Client: My target is a Paenibacillus protein containing a LexA repressor DNA-binding domain.

Its sequence: MKNIKPLTRRQAEVLEFIKSFVSSNGYPPTIREISRFMNHQSPSSAFKLLEQLVNKGFIKKGPGPRMLQILKQK

My starting antibody Fv: VH: QVQLVQSGAEVKKPGASVKVSCKAFGYTFIIDNMHWVRQAPGQGLEWVGWINPLIGRTNYAQKFQGRVTMTRDTSISTAYMELSRLRSDDTAVYYCARQNIHRGGIHIWGQGTMVTVSS VL: DIQMTQSPSSVSASVGDRVTIACRASESVGSDLNWYQQRPGKAPQLLIYAASSLQSGVPSRFSGSGSGTDFTLTINSLQPEDFATYYCQQDYKDPHTFGGGTKLEIK

Predicted starting complex, target first:
């Protein structure tokens, strides 16, 4: 049985944004679009947060700019 | 089709509060950040702050901290800006404006709401 | 806060002229610089985003250039409807500050 670590507030907000973006547009957001939502000047903060969501099993990331996939909740 | 429609002009006395509404039509309200920008008569544009309608997160210009509150009601696609403890130099047209999340820039503006503060 | 300085504050020109308007940021904003047109009594309208990208529906006589701290808006072959005030704005970081404006008067 796997334990899923709880999301920080910031991680939960970004995950909610990704879900809403996909629902509204039919494709996932870019790192730049996530950064604009987060109000950061650099994609590095968004990238680090996405890696945490990957590590916690909430998303899967590919090499391309829109290659995010939301994984089923547990 | 996409537009922002603001509430009507307001006349207030110093010390009062004003709440301006901004109703969105023709797009998904919750994705793009909503900005508020004001313009005093004969003056330039001044950024007041923004709200993200999805989660209600806000950020305000420092001169408005403690006097401005931005909220939204997603069920009616409406953003609000409330400014308290009004003074005469708050007399301005207040705009709501939608930031483009994909490209940046503010591509959709409301028609503006004149707020006049006078004794 | 990032200060945005526009010059000139006003300019008079004739129909058909080429006009340039400068905007300088107090620190680098990369390409996160927008230009707006405001006609008298109207809300502002986006002309240029990301320093040089033309907003949909904006005539091709408008162009933007620059990066970092120095930016330029150019209007080629000025038309009567171009009588307005022009603002630059950085959206690199909060607060998203505007320049002081440039009023374009047509002779």
């Amino acid at each position: 049985m796997k334990n899923i670590k709880p999301l920080t507030r910031r991680q939960a907000e970004v995950l909610e944004f990704i879900k809403s973006f996909v629902s509204s547009n039919g494709y996932p957001p870019t790192i730049r679009e996530i950064s604009r939502f987060m109000n950061h000047q650099s994609p590095s903060s968004a990238f680090k947060l996405l890696e945490q969501l990957v590590n916690k099993g909430f998303i899967k990331k590919g090499p391309g700019p829109r290659m995010l996939q939301i994984l089923k909740q547990k | 089709q996409v537009q922002l429609v603001q509430s009507g002009a307001e006349v207030k006395k110093p010390g009062a509060s004003v709440k301006v509404s901004c109703k969105a039509f023709g797009y998904t309200f919750i994705i793009d950040n909503m900005h508020w920008v004001r313009q005093a008569p004969g003056q330039g544009l001044e950024w007041v702050g923004w709200i993200n309608p999805l989660i209600g997160r806000t950020n305000y210009a420092q001169k408005f901290q403690g006097r401005v509150t931005m909220t939204r009601d997603t069920s009616i696609s409406t953003a609000y800006m409330e400014l308290s403890r009004l003074r005469s130099d708050d007399t301005a047209v207040y705009y709501c404006a939608r930031q483009n999340i994909h490209r940046g820039g503010i591509h959709i503006w409301g028609q503006g709401t004149m707020v006049t503060v006078s004794s | 806060d990032i200060q945005m300085t526009q010059s000139p504050s006003s300019v008079s020109a004739s129909v058909g002229d080429r006009v340039t308007i400068a905007c300088r940021a107090s620190e680098s904003v990369g390409s996160d610089l927008n230009w707006y047109q405001q006609r008298p009594g109207k809300a502002p309208q986006l002309l240029i985003y990301a320093a040089s990208s033309l907003q949909s529906g904006v005539p091709s006589r408008f162009s933007g250039s620059g990066s970092g701290t120095d930016f330029t808006l150019t209007i080629n072959s000025l038309q009567p409807e171009d009588f307005a005030t022009y603002y630059c704005q950085q959206d690199y970081k909060d607060p998203h500050t505007f320049g002081g404006g440039t009023k374009l008067e047509i002779k």

Where do they meet?

Consultant: At a mostly helical site, where target F17, F21 and F37 form a hydrophobic patch bordered by E13, E16, S20, S24, E33, R36 and loop residue N39. Nothing has been assayed, so all structures and binding effects are model predictions. Antibody residues carry HC or LC for heavy or light chain, and unprefixed residues are the target's. Numbering is sequential along each chain rather than by an antibody scheme.

Client: What about HC I31L with HC N33Y, in CDR-H1?

Consultant: HC I31 rests against F17, S20 and F21, while HC N33 only grazes R36. The pair is predicted to be advantageous and becomes the current lead. Leucine keeps the same partners, and tyrosine lies against F37 and hydrogen-bonds to the backbone of F37 and N39. Its longer reach plausibly helps, though neither mutation is tested alone.

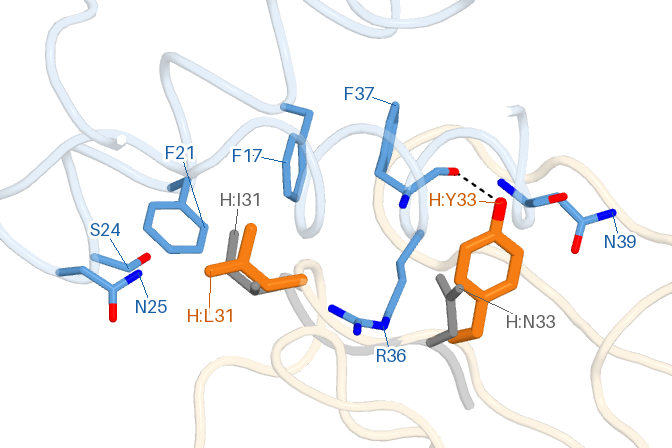
HC I31L and HC N33Y near F17, F21, F37 and N39, with old side chains gray, new ones orange and target residues blue. These views use one predicted model apiece and draw its polar contacts as dashes; a bond that most other predictions lack is treated as absent in the text.

Client: And HC I55Y with HC G104L?

Consultant: HC I55 in CDR-H2 contacts E13 and F37, and HC G104 in CDR-H3 brushes R36. This candidate is predicted to be severely damaging. It has no reliable placement on the target, so crowding by the larger side chains is only a guess.

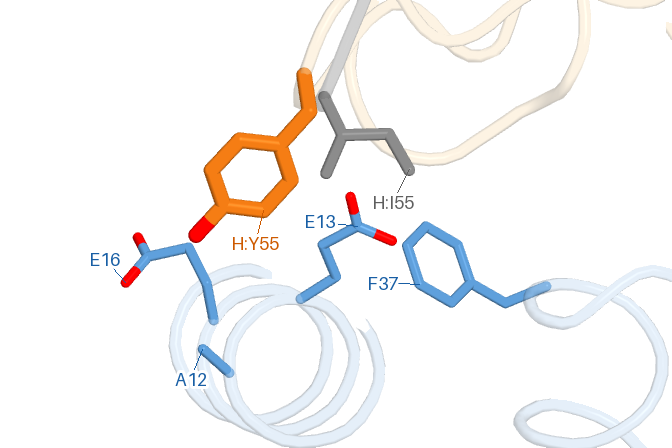
HC I55Y beside A12, E13, E16 and F37.

Client: How do HC I101E and LC D91Y fare?

Consultant: HC I101 in CDR-H3 sits against F17, R36 and F37, with a backbone hydrogen bond to R36. LC D91 in CDR-L3 makes a backbone hydrogen bond to H40. The predicted effect is negative. Glutamate merely skims E33 and R36, tyrosine finds no lasting partner, and LC D94 loses its hydrogen bond to N39. A charge probably suits the hydrophobic patch poorly.

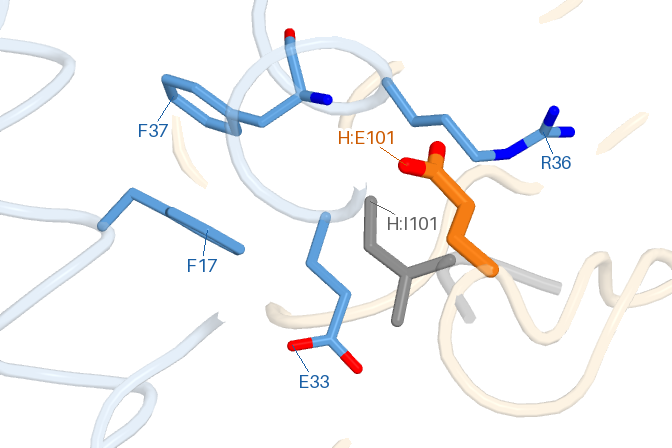
HC I101E with F17, E33, R36 and F37.

Client: What if LC D91L comes with HC H107D?

Consultant: LC D91 has that bond to H40, while HC H107 in CDR-H3 has no stable target contact. The result is a predicted gain, and both mutations join the current lead. Leucine only brushes H40 and the new aspartate stays out of contact, so the contacts don't explain the improvement.

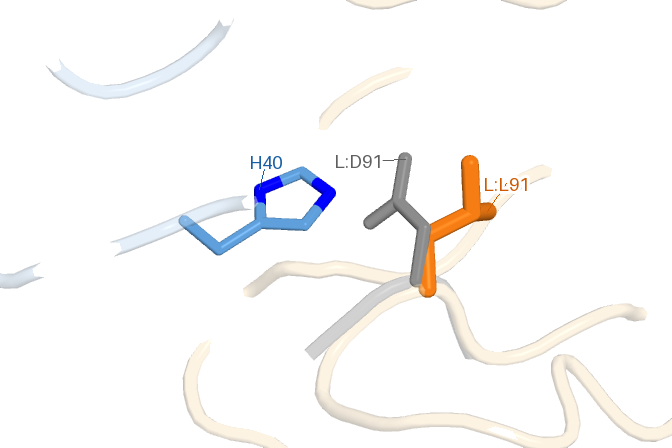
LC D91L next to H40.

Client: What happens with HC N52W and HC L54Q?

Consultant: Both CDR-H2 residues touch F37, and HC L54 also covers E16 and F17. There is a large predicted loss, with no trustworthy model of the complex. Tryptophan may be too bulky, and glutamine may fit the patch less well than leucine.

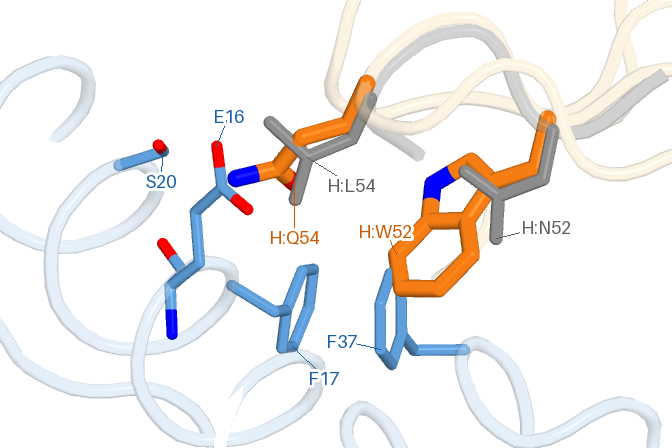
HC N52W and HC L54Q overlaid on the earlier pose, near E16, F17, S20 and F37.

Client: How about HC T28N with HC Q99N?

Consultant: HC T28 in CDR-H1 touches and hydrogen-bonds to S24, and HC Q99 in CDR-H3 just reaches H40. The candidate is far inferior by the score. The antibody docks differently, with HC N28 out of contact and HC N99 against P63, bonded to its backbone. The original residues may help hold it in register.

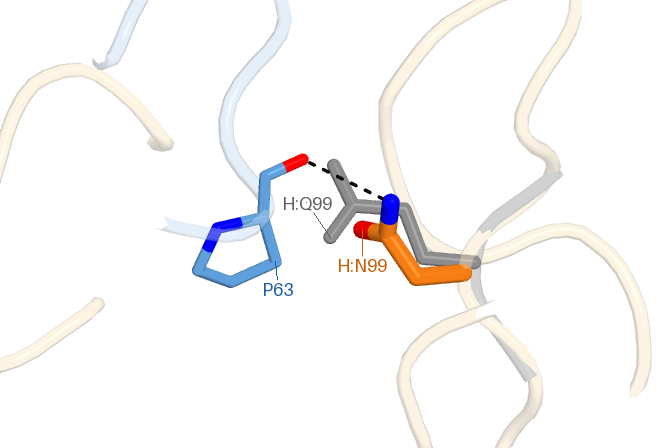
HC Q99N near P63, with the earlier antibody overlaid on the new pose.

Client: And HC Y33L with HC I55V?

Consultant: HC Y33 lies against F37 and N39 and bonds to their backbone, while HC I55 meets E13 and F37. The combination is predicted to be deleterious. Valine keeps both partners, but leucine only grazes R36, F37 and N39. HC N52 gains a bond to the F37 backbone, and HC T28 loses its packing against S24. Losing tyrosine's ring and hydroxyl is the likely cost.

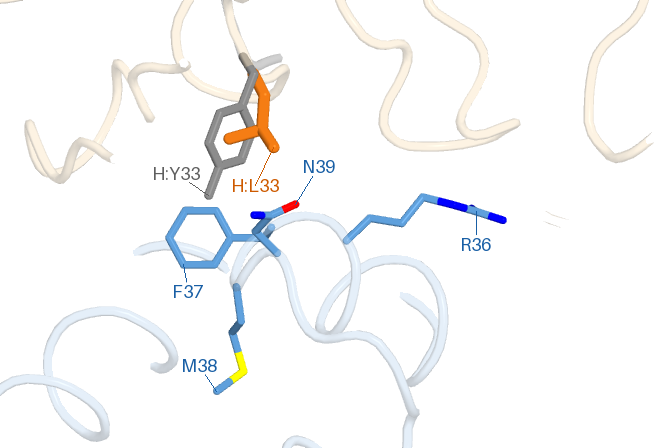
HC Y33L beside R36, F37, M38 and N39.

Client: Suppose HC I55V is paired with HC N52T instead?

Consultant: Both original residues lean on F37, and HC I55 also on E13. The predicted effect is strongly negative. Neither replacement holds a target contact, and HC T28 no longer nestles against S24. Altering both may undermine the way CDR-H2 sits over F37.

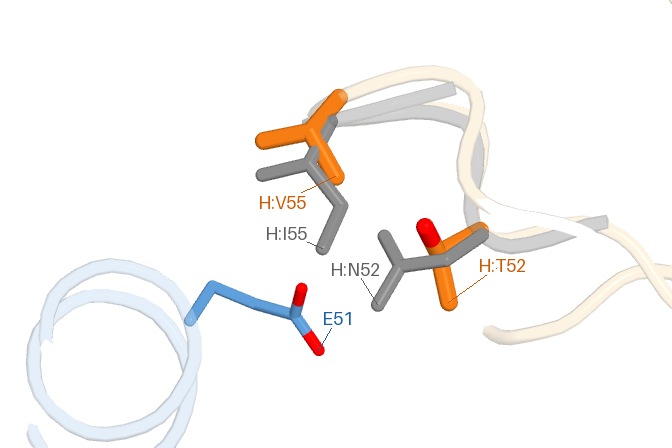
HC N52T and HC I55V with E51, the earlier antibody overlaid on the new pose.

Client: What do HC L54P and HC R103L do?

Consultant: HC L54 covers E16, F17 and F37, while HC R103 in CDR-H3 lightly touches R36. They are predicted to be highly damaging, and no dependable binding arrangement emerges. Proline restricts the backbone and might distort CDR-H2, but its share is unknown.

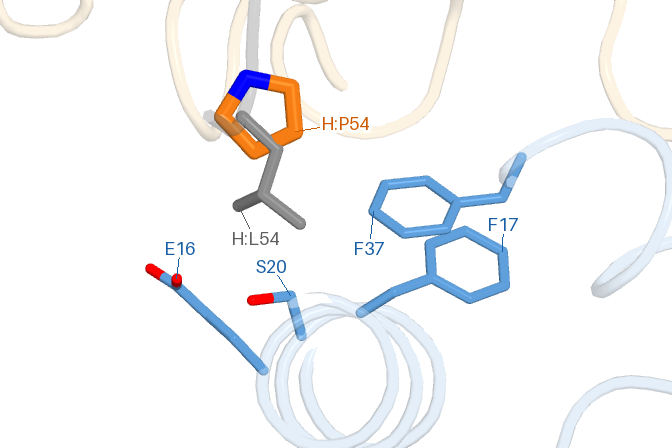
HC L54P overlaid on the earlier pose, near E16, F17, S20 and F37.

Client: And HC L54F with LC D94R?

Consultant: HC L54 has those same partners, and LC D94 in CDR-L3 only skims N39 in the current lead. This brings a large predicted loss. Phenylalanine keeps leucine's contacts and adds S20, and arginine still skims N39. However, packing is lost between HC I55 and F37 and between HC T28 and S24, suggesting that the ring displaces other parts of the interface.

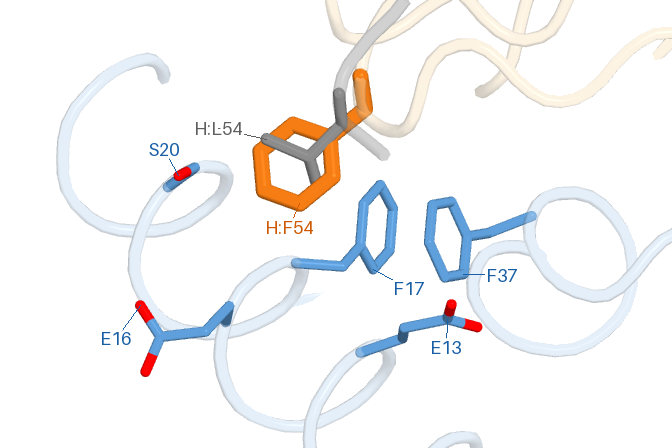
HC L54F among E13, E16, F17, S20 and F37.

Client: How does HC I55V with HC H102K compare?

Consultant: HC I55 touches E13 and F37. HC H102 in CDR-H3 rests on F21, hydrogen-bonds to E33 and has a backbone bond to R36. The pair is predicted to be about neutral, so the current lead stays. Valine retains only E13. Lysine keeps F21 and R36 while trading E33 for bonds to N25 and Y27, which may compensate.

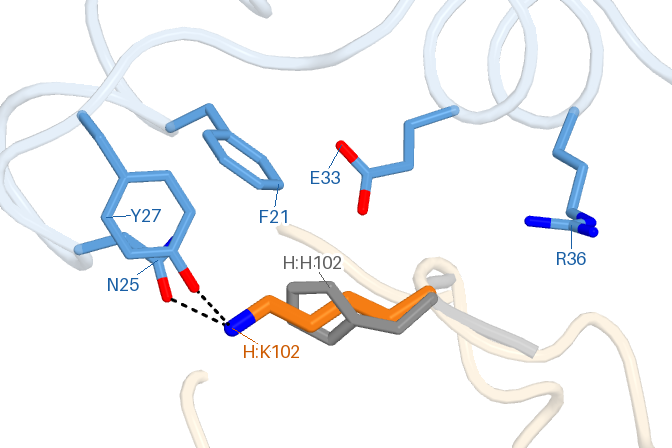
HC H102K with F21, N25, Y27, E33 and R36.

Client: What about HC L31K with HC I55L?

Consultant: HC L31 sits on F17, S20 and F21, and HC I55 on E13 and F37. By the score, this candidate is greatly inferior. The antibody shifts, putting lysine against S44 and near the like charge of K48, and leucine against E51 and N55. The aromatic patch probably disfavors a buried charge.

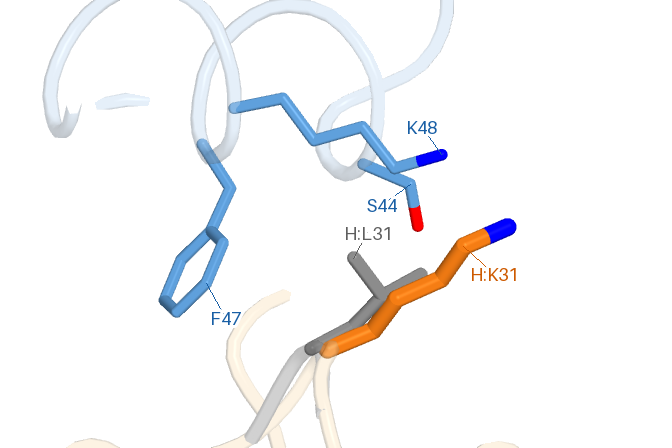
HC L31K near S44, F47 and K48, with the earlier antibody overlaid on the new pose.

Client: And HC T28V with HC N52D?

Consultant: HC T28 hydrogen-bonds to S24, and HC N52 lies against F37. These mutations are predicted to be strongly deleterious, leaving the docking uncertain. Valine lacks threonine's hydroxyl and aspartate would put a charge beside F37, so either could contribute.

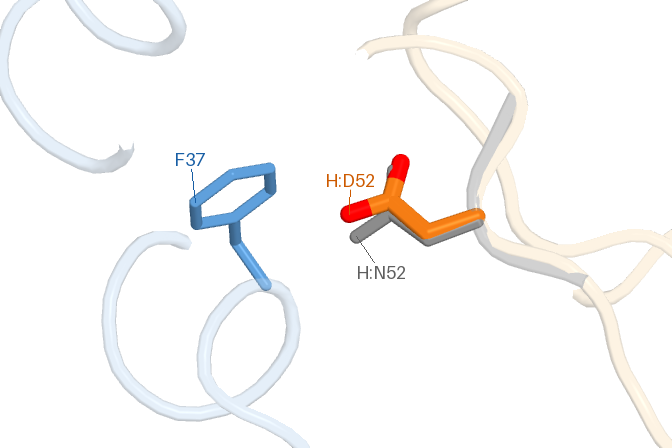
HC N52D overlaid on the earlier pose, beside F37.

Client: What comes of HC D32H with LC L91Y?

Consultant: HC D32 in CDR-H1 has no persistent target contact, and LC L91 brushes H40. The predicted effect is positive, making this the current lead. Neither new residue steadily touches the target, and HC Y33 loses its packing against N39. The contacts leave this gain unexplained.

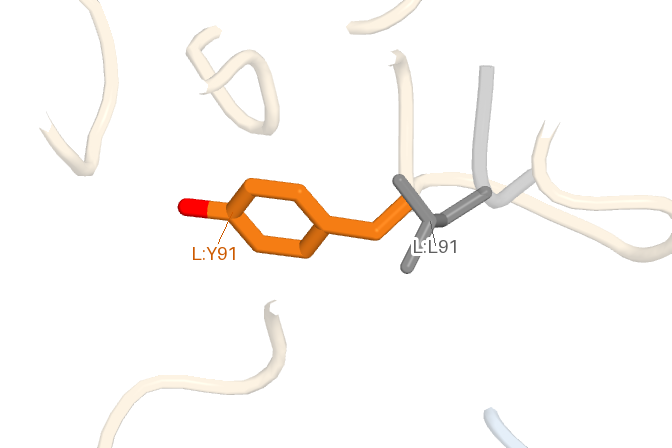
LC L91Y, with no target residue close enough to draw.

Client: How about HC L54R with HC G104Q?

Consultant: HC L54 still covers E16, F17 and F37, and HC G104 grazes R36. The predicted loss is large, and no convincing pose results. Arginine may be ill suited to the phenylalanines, or the loop may need glycine's small size and flexibility.

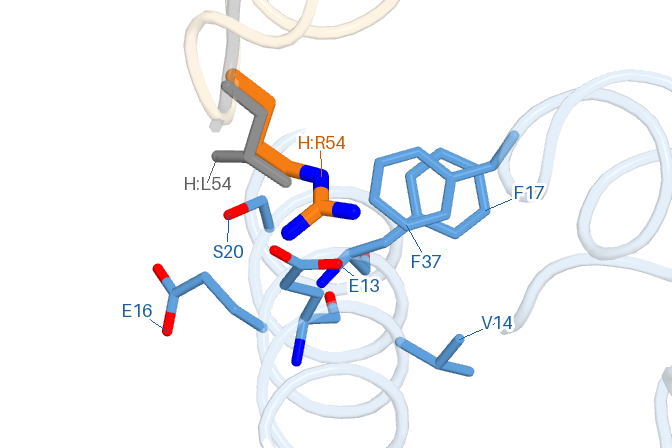
HC L54R overlaid on the earlier pose, near E13, E16, F17 and F37.

Client: And HC I55R with HC G104Y?

Consultant: HC I55 contacts E13 and F37, while HC G104 just reaches R36. The candidate is inferior by the score. Arginine touches A12 and E13 and forms a salt bridge with E16, and tyrosine rests on R36. HC R57 also settles against E13, and LC Y92 gains a backbone bond to Q41. These additions apparently fail to offset losing the F37 contact or glycine's flexibility.

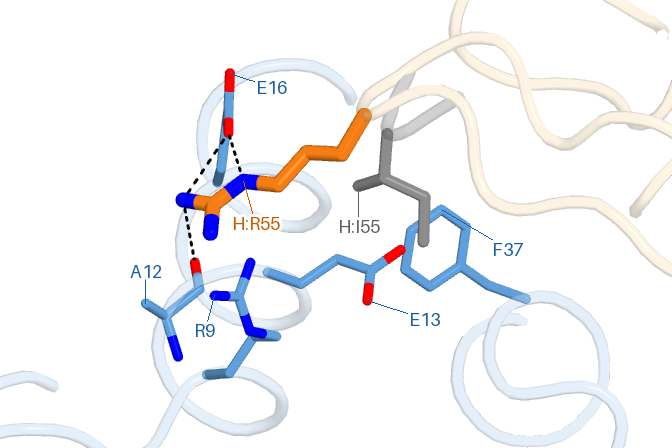
HC I55R with R9, A12, E13, E16 and F37.

Client: What of HC N52T with HC R103T?

Consultant: HC N52 touches F37, and HC R103 now makes a backbone hydrogen bond to R36. Together the mutations are predicted to be damaging. HC T52 loses contact and HC T103 only brushes R36. HC Y33 gains bonds to the backbone of R36 and N39, but HC R57 approaches the like charge of R9. The lost contacts and repulsion may outweigh the new bonds.

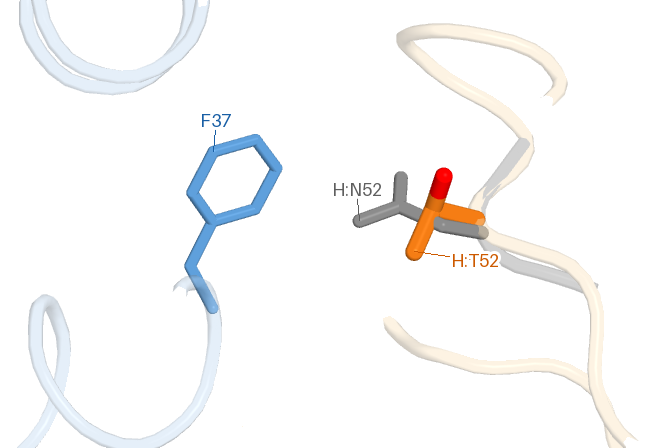
HC N52T beside F37.

Client: And HC L31F with HC L54I?

Consultant: HC L31 meets F17, S20 and F21, and HC L54 meets E16, F17 and F37. The predicted effect is sharply negative. Phenylalanine adds S24, while HC T28 loses its hold there, and isoleucine keeps only F37. HC I101 gains E33, and HC R57 nears R9. Shape seems to matter, since both replacements are still hydrophobic.

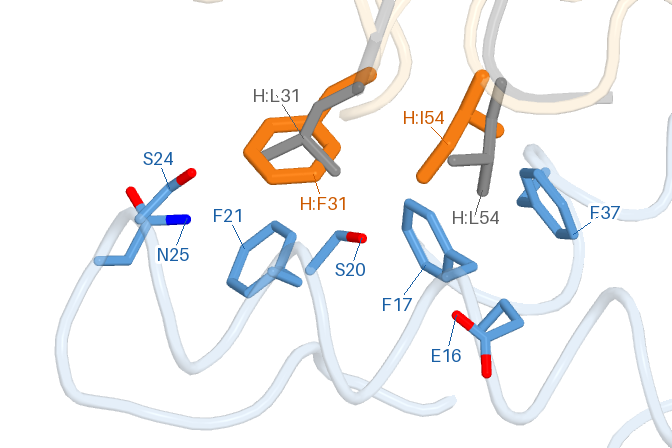
HC L31F and HC L54I near E16, F17, S20, F21, S24 and F37.

Client: Which design comes out best overall?

Consultant: The one carrying HC I31L, HC D32H, HC N33Y, HC H107D and LC D91Y. It is far superior to the start by the score, and its interface is confidently predicted.

Its sequence: VH: QVQLVQSGAEVKKPGASVKVSCKAFGYTFILHYMHWVRQAPGQGLEWVGWINPLIGRTNYAQKFQGRVTMTRDTSISTAYMELSRLRSDDTAVYYCARQNIHRGGIDIWGQGTMVTVSS VL: DIQMTQSPSSVSASVGDRVTIACRASESVGSDLNWYQQRPGKAPQLLIYAASSLQSGVPSRFSGSGSGTDFTLTINSLQPEDFATYYCQQYYKDPHTFGGGTKLEIK

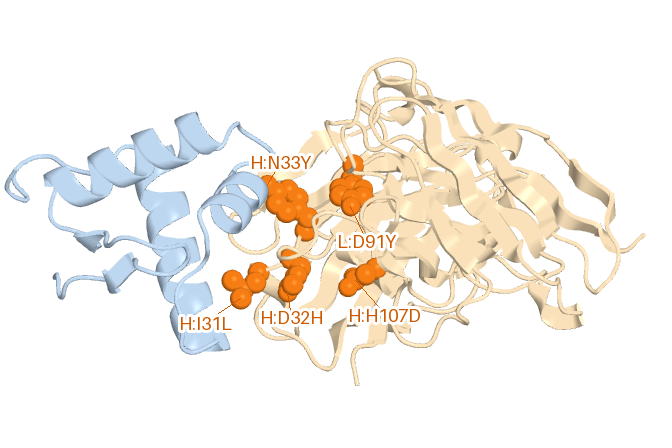
The final complex, with the target pale blue, the antibody pale orange and side chains that differ from the start as orange spheres.

Client: So what does this target want from a binder?

Consultant: The predictions favor closely fitted aliphatic side chains over F17, F21 and F37: leucine at HC 31 and HC 54, and isoleucine at HC 55 and HC 101. Around them, they favor HC Y33 bonding to the target backbone, a small neutral HC N52 beside F37, and the HC T28 hydroxyl near S24. CDR-H3 adds backbone bonds to R36, while HC W50 and LC D94 engage N39. HC 102 seems to suit a side chain that can both touch F21 and hydrogen-bond, with lysine tolerated alongside HC I55V.

They disfavor charge or extra bulk at the aliphatic positions, and every candidate replacing HC T28, HC N52, HC L54, HC R103 or HC G104 is a predicted loss. Because the mutations come in pairs, these preferences are inferences. Overall, preserving the fit on the aromatic patch is favored over adding contacts at its rim.